The target was large ribosomal subunit protein bL9.

Target sequence: MQILLLEDVKGLGRRGEVKNASNGYARNYLIPKGLAKAATRKESQSVEKQTQEKSAKDTELRKTLEDLRKRTEENPVPVLIEVGKRGEIFHSVKASDIQEAFKLYDPTIAGQGEVEIKKPIKGMGRHTISLNLGGGVRDTFTIEIKPLSI

Starting binder sequence: SEESEEERERKRRMAMEIKNYGVIIAQILKVMLRRAKDPKMRKMIKKLMKMAKKGVEKALKKVNQ

Computed backbone of the complex, before any changes:
């Protein structure tokens, strides 16, 4: 059953939060002890609405990331790295370099997530990059590291 | 039904190409700005960066019509 906490309860939540508790725990302990009351219909509906909104947002974000993954597999995000006259690479590609290129490609998604790599990349060509939006929402996109000689 | 699936896919590819050209141009202009010492040249490059961003946005809007 959904309950409104009247006091902080370790392992359950803080005063003023609406939580789910087993019927027995709520009716035989929390409520009689004055630690909680049964949530009102409005309080219960508010929590249910928030849960549904979060689930819908996560579903939308996952679809957006899946589309990004498929599109960039076909047409990778270009990441230019300066090379010397002999083609030498002076610097490896860091997560920050990829994040910067991604911001140019899709500022909205880039503002919501972080690019993750284990170590800087030293190779040219296609690389699969992890993108983490938080809350368990993550996927990949493809970059192509290209030489720039000015 | 009025627009074929092939035409829709062509528009998607064109939009992706425009985005990629925009990303390439922006990265090149950043390198040029980092190397430029002359204040007039730096101001011109910053202006070009602004124009390129607006041009990409306009081109993407036109493709999606």
């Amino acid at each position: 059953m959904q309950i409104l906490l009247l006091e902080d309860v370790k392992g359950l939540g803080r005063r003023g939060e609406v939580k789910n508790a087993s019927n027995g725990y709520a009716r035989n302990y929390l409520i009689p002890k004055g630690l909680a009351k049964a949530a009102t219909r409005k309080e219960s509906q508010s929590v249910e609405k928030q849960t549904q909104e979060k689930s819908a947002k996560d579903t939308e974000l996952r679809k957006t990331l899946e589309d990004l993954r498929k599109r960039t597999e076909e047409n990778p995000v270009p990441v230019l790295i300066e090379v010397g006259k002999r083609g030498e690479i002076f610097h490896s590609v860091k997560a920050s370099d990829i994040q910067e290129a991604f911001k140019l490609y899709d500022p909205t998604i880039a503002g919501q997530g972080e690019v993750e790599i284990k170590k800087p990349i030293k190779g040219m060509g296609r690389h699969t990059i992890s993108l983490n939006l938080g809350g368990g929402v993550r996927d990949t996109f493809t970059i192509e590291i290209k030489p720039l000689s000015i | 039904s009025e627009e074929s699936e092939e035409e829709r896919e062509r528009k998607r590819r064109m939009a992706m190409e425009i985005k990629n050209y925009g990303v390439i141009i922006a990265q090149i202009l950043k390198v040029m700005l980092r190397r430029a010492k002359d204040p007039k040249m730096r101001k011109m490059i910053k202006k070009l960066m602004k124009m390129a961003k607006k041009g990409v946005e306009k081109a993407l809007k036109k493709v999606n019509q």

All structures were predicted and all outcomes computed by comparing their interfaces; nothing was measured.

The first trial made the substitution M16N in the binder's first helix, where methionine lay against target R71 and N75. The change was predicted to be neutral and was not kept. Asparagine only grazed those residues and target Y105, suggesting that the methionine's packing had contributed little.

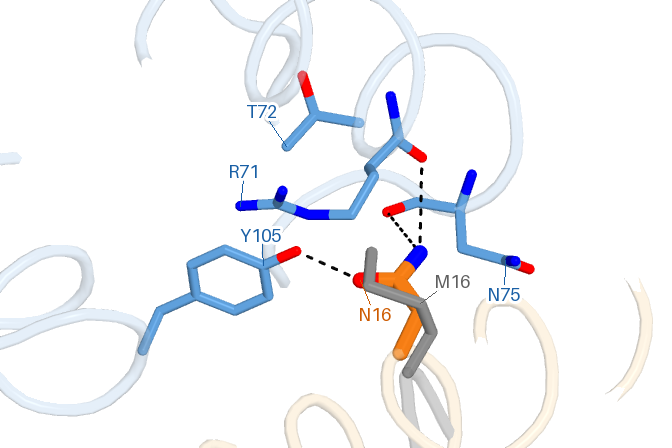
M16N is shown with the old side chain in gray, the new one in orange, and target R71, T72, N75 and Y105 in blue. These views use one predicted model apiece and draw its polar contacts as dashes; the discussion ignores those that don't recur across predictions.

Trial 2, V23F, replaced a valine nestled against target P78, L104 and Y105. It scored far below the starting design. The ring reached target V77 and A101 but left L104, and binder N20 lost its hydrogen bond to the target P76 backbone. Phenylalanine was probably too bulky to fit without disturbing its neighbors.

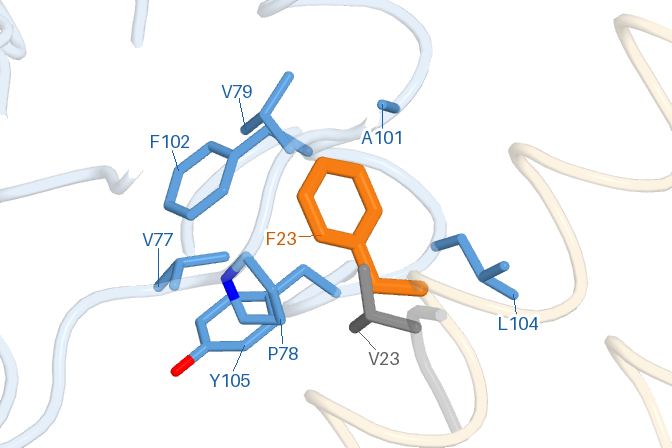
V23F is shown among target V77, P78, A101, L104 and Y105.

Trial 3, K19R/V23F/K30Y, added two substitutions to that phenylalanine. Binder K19 had rested on target Y105, and binder K30 had formed a salt bridge with target E100. Predicted affinity decreased sharply, and the binder could not be placed reliably. V23F had been damaging alone, so the other two could not be judged.

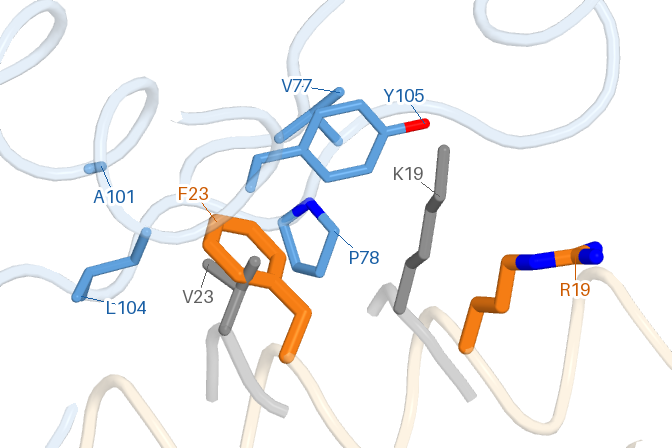
V23F and K19R appear beside target P78, A101, L104 and Y105.

In trial 4, N20L replaced an asparagine that touched target P78 and hydrogen-bonded to N75 and the P76 backbone. The variant ranked higher and became the running best. Leucine gave up both bonds and settled against target N75 and Y105. Nonpolar contact with the tyrosine was perhaps worth more than hydrogen bonds that water could also supply.

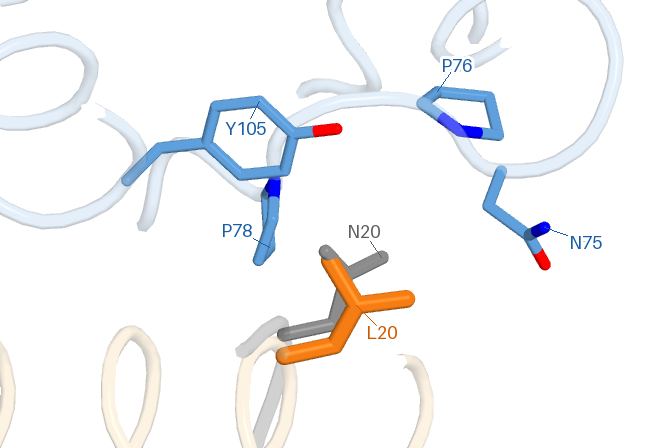
N20L is shown with target N75, P76, P78 and Y105.

Trial 5 applied L20Q/Q27Y/R34K to this design. Besides the new leucine, it replaced Q27, which hydrogen-bonded to the backbone of target P78 and L80, and R34, which brushed target E82. It ranked far lower. Binder Q20 restored the asparagine's bonds, Y27 only leaned on target L80, and K34 found no lasting partner. Losing the Q27 bonds was a plausible cause, though not an isolated one.

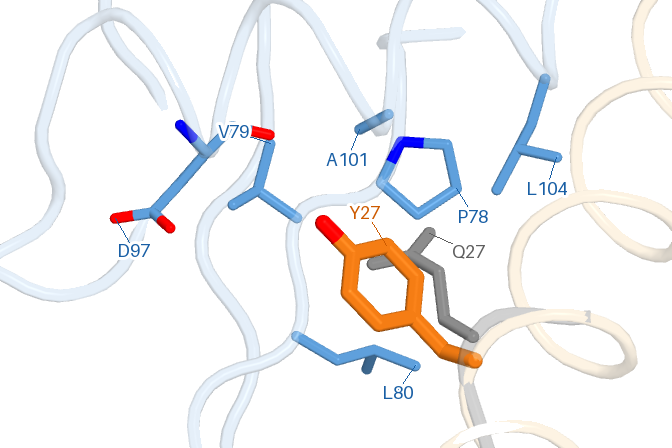
Q27Y appears with target P78, V79, L80, A101 and L104.

Trial 6, K19V/V31N/R35Y, altered the lysine beside target Y105, a valine touching target E82, L148 and I150, and an arginine paired with E82. The combination was predicted to be strongly deleterious. No dependable binding arrangement emerged, possibly because nonpolar packing and a salt bridge were removed together.

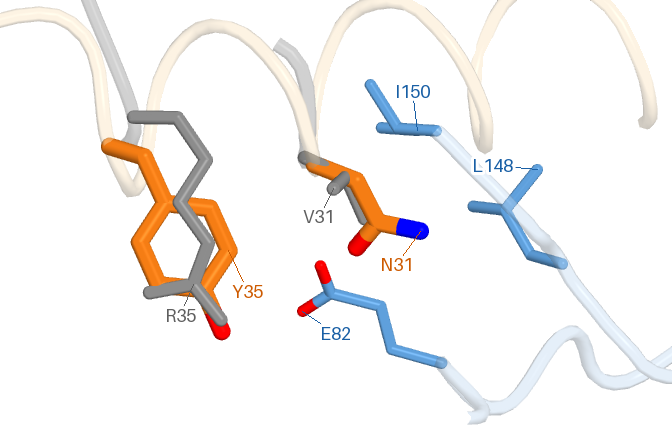
V31N and R35Y are shown near target E82, L148 and I150, with the variant superimposed on the earlier design's pose.

Trial 7 made E57Q in the binder's second helix, at a position with no persistent target contact. It ranked about level with the running best and was not retained. Glutamine also stayed clear of the target, which probably explained why the charge mattered so little.

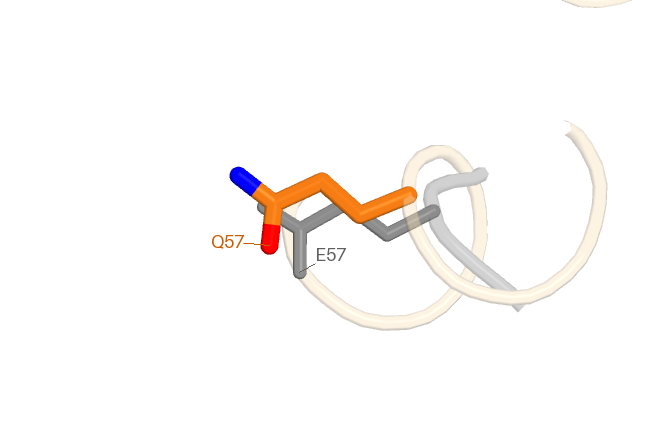
E57Q is shown with no target residue near enough to draw.

In trial 8, Q27L alone replaced the glutamine bonded to the target backbone at P78 and L80. Predicted affinity decreased. Leucine touched target L80, E100, A101 and L104, but its side chain could form no hydrogen bonds. Broader packing apparently did not compensate for an amide that satisfied the polar groups of the target strand.

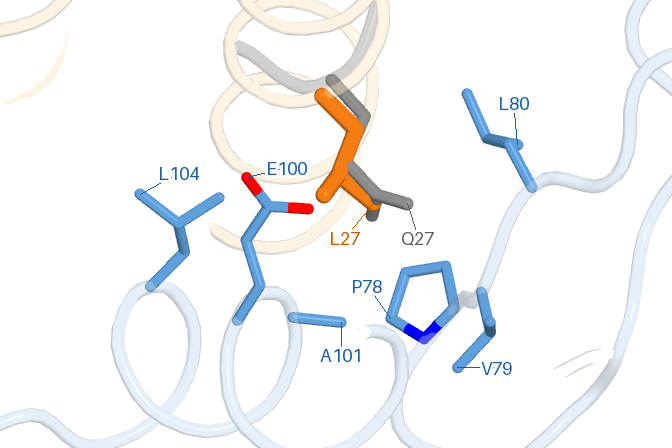
Q27L is shown among target P78, L80, E100, A101 and L104.

Trial 9, L20R/Q27M/V31I, changed the leucine against target N75 and Y105, the strand-binding glutamine, and the valine beside target L148. It scored far below the running best. Binder R20 gained a salt bridge to target E144 but approached the like-charged K146, M27 lacked the backbone bonds, and I31 lost contact with target L148. Any of these drawbacks could have outweighed the new bridge.

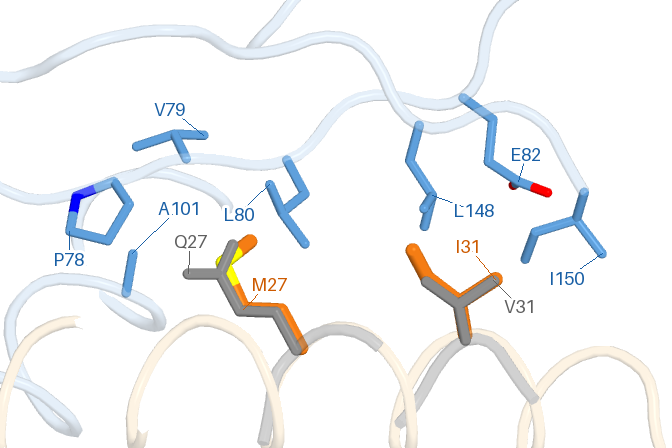
Q27M and V31I appear with target V79, L80, E82, A101, L148 and I150.

Trial 10 introduced I24V/V31Q/R34E. The isoleucine had covered target P78 and L80, while the valine and arginine lay near target E82. These substitutions were expected to reduce affinity greatly. Binder V24 retained only target P78, Q31 merely skimmed target L80, L148 and I150, and E34 had no stable contact. Thinner nonpolar packing was a likely contributor.

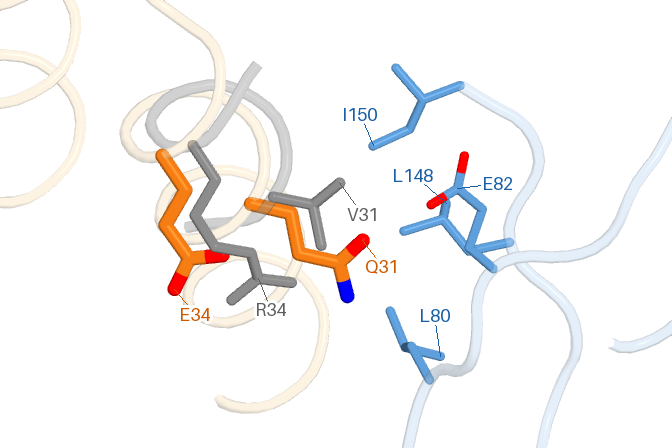
V31Q and R34E are shown near target L80, E82, L148 and I150.

In trial 11, M16Q/A26I/Q27M replaced residues that contacted target N75, L104 and the strand backbone, respectively. The variant ranked much lower. Binder Q16 made hydrogen bonds to target R71, N75 and Y105, and I26 stayed on target L104, but M27 again lacked the strand bonds. The gains elsewhere seemingly could not replace them, although the three effects were not separable.

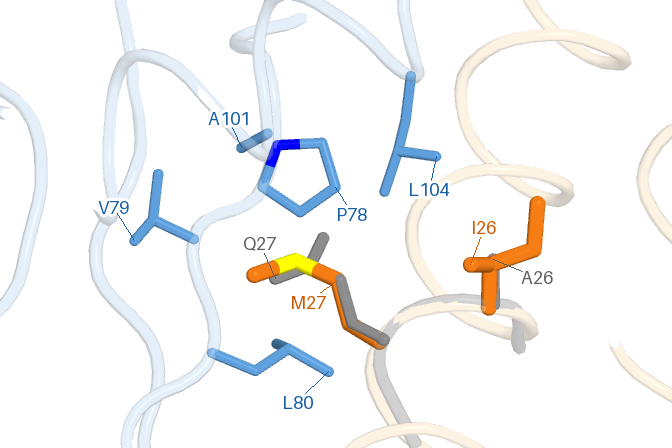
Q27M and A26I appear beside target V79, L80, A101 and L104.

Trial 12, V23T, exchanged a methyl group for a hydroxyl on the residue facing target P78, L104 and Y105. It was predicted to be deleterious. Threonine kept the first two contacts but lost Y105, suggesting that this site needed nonpolar character as well as valine's shape.

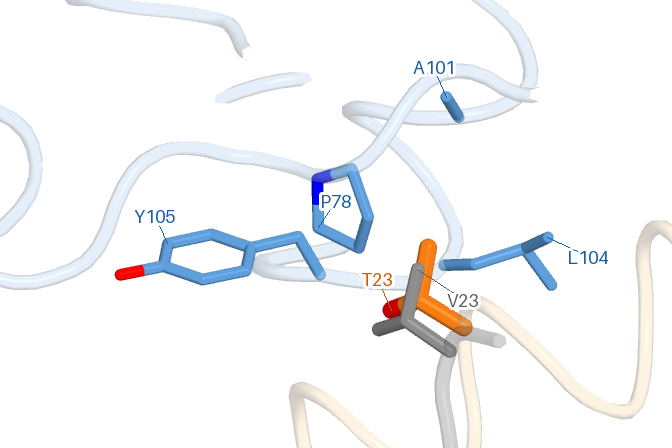
V23T is shown with target P78, A101, L104 and Y105.

Trial 13, I24L, swapped the isoleucine on target P78 and L80 for its isomer. Predicted affinity decreased steeply. Leucine touched the same two residues, so the contacts did not explain the result.

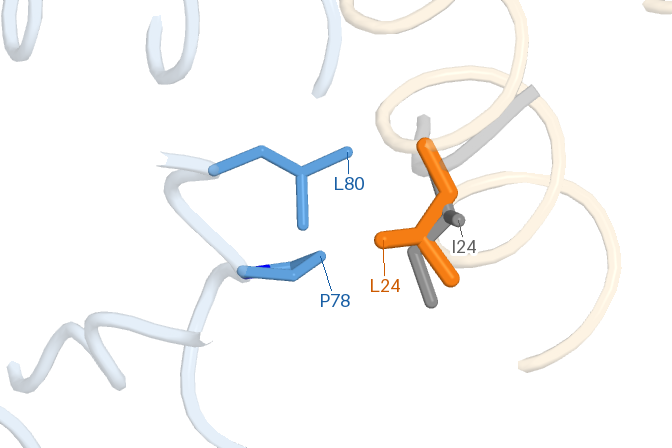
I24L appears against target P78 and L80.

In trial 14, V23M lengthened the side chain that met target P78, L104 and Y105. It scored below the running best. Methionine preserved all three contacts, but binder K19 parted from target Y105 and binder A26 from target L104. As with phenylalanine, extra bulk seemed to unsettle nearby residues.

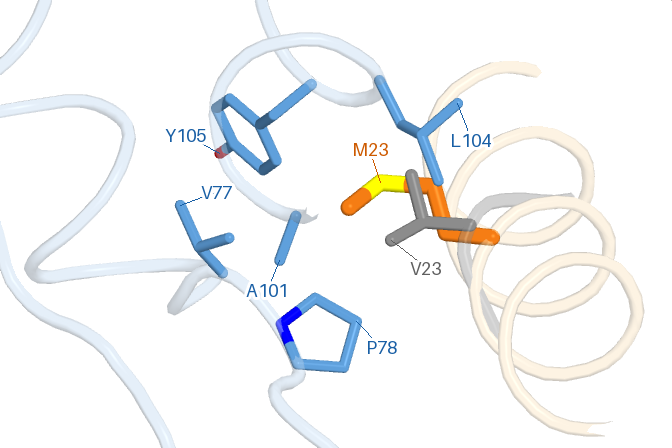
V23M is shown among target V77, P78, A101, L104 and Y105.

Trial 15, Q27H, put another polar residue in place of the glutamine bonded to target P78 and L80. The variant ranked far lower, and its placement on the target was uncertain. Histidine can form hydrogen bonds, but its ring presumably could not reproduce the amide's reach and geometry.

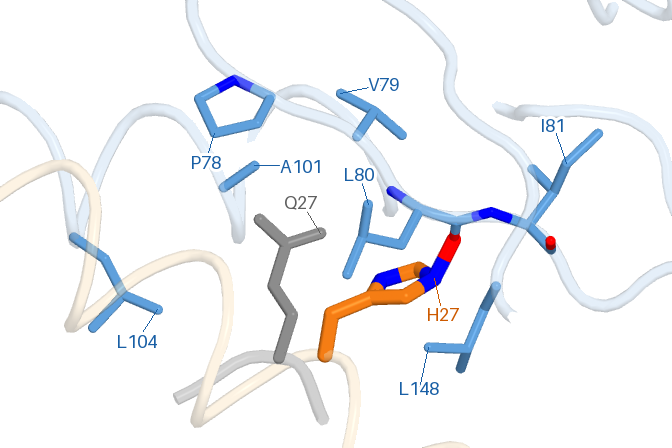
Q27H appears with target P78, V79, L80, A101 and L104.

Trial 16 combined I24E/K30L/N64K. Binder I24 had lain on target P78 and L80, K30 had paired with target E100, and N64, in the second helix, had no regular partner. The set was expected to enhance affinity and became the running best. Binder E24 kept the isoleucine's contacts while adding a salt bridge to target K146, L30 rested against target E100, and K64 remained free. Binder Q27 also gained contact with target A101. The new bridge was a plausible source of the gain, but no variant isolated it.

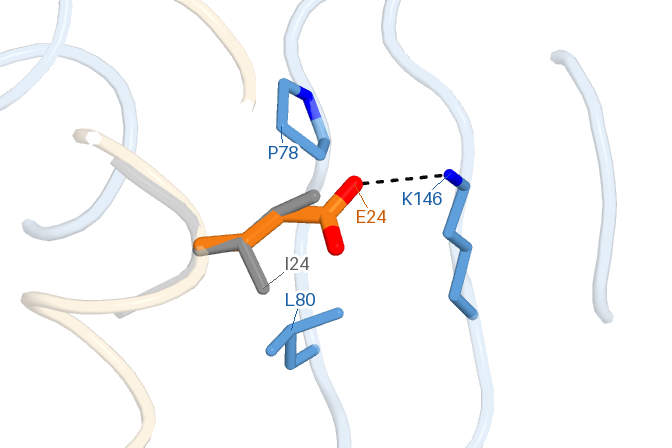
I24E is shown with target P78, L80 and K146.

The overall best design carried N20L/I24E/K30L/N64K. It ranked far higher than the start, and its interface was predicted with confidence.

Final binder sequence: SEESEEERERKRRMAMEIKLYGVEIAQILLVMLRRAKDPKMRKMIKKLMKMAKKGVEKALKKVKQ

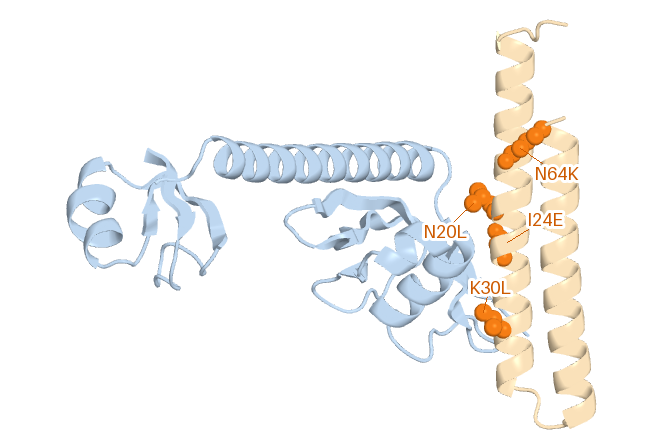
The whole final complex is shown with the target in pale blue, the binder in pale orange, and the side chains changed by N20L/I24E/K30L/N64K as orange spheres.

The predictions favored a binder helix lying along the target strand at P78 and L80 and the target helix bearing L104 and Y105. The clearest preferences on the binder were glutamine at 27, to hydrogen-bond to the strand backbone, a compact nonpolar valine at 23, and leucine at 20 against target Y105. Position 24 accepted isoleucine or, in the best combination, a glutamate reaching target K146. Support for leucine at 30, valine at 31 against target L148 and I150, and arginine at 35 opposite target E82 came only from combined substitutions, while positions 16 and 57 each tolerated a single change. The predictions argued against a bulky or polar residue at 23, leucine at 24, and trading the backbone hydrogen bonds of binder Q27 for more packing.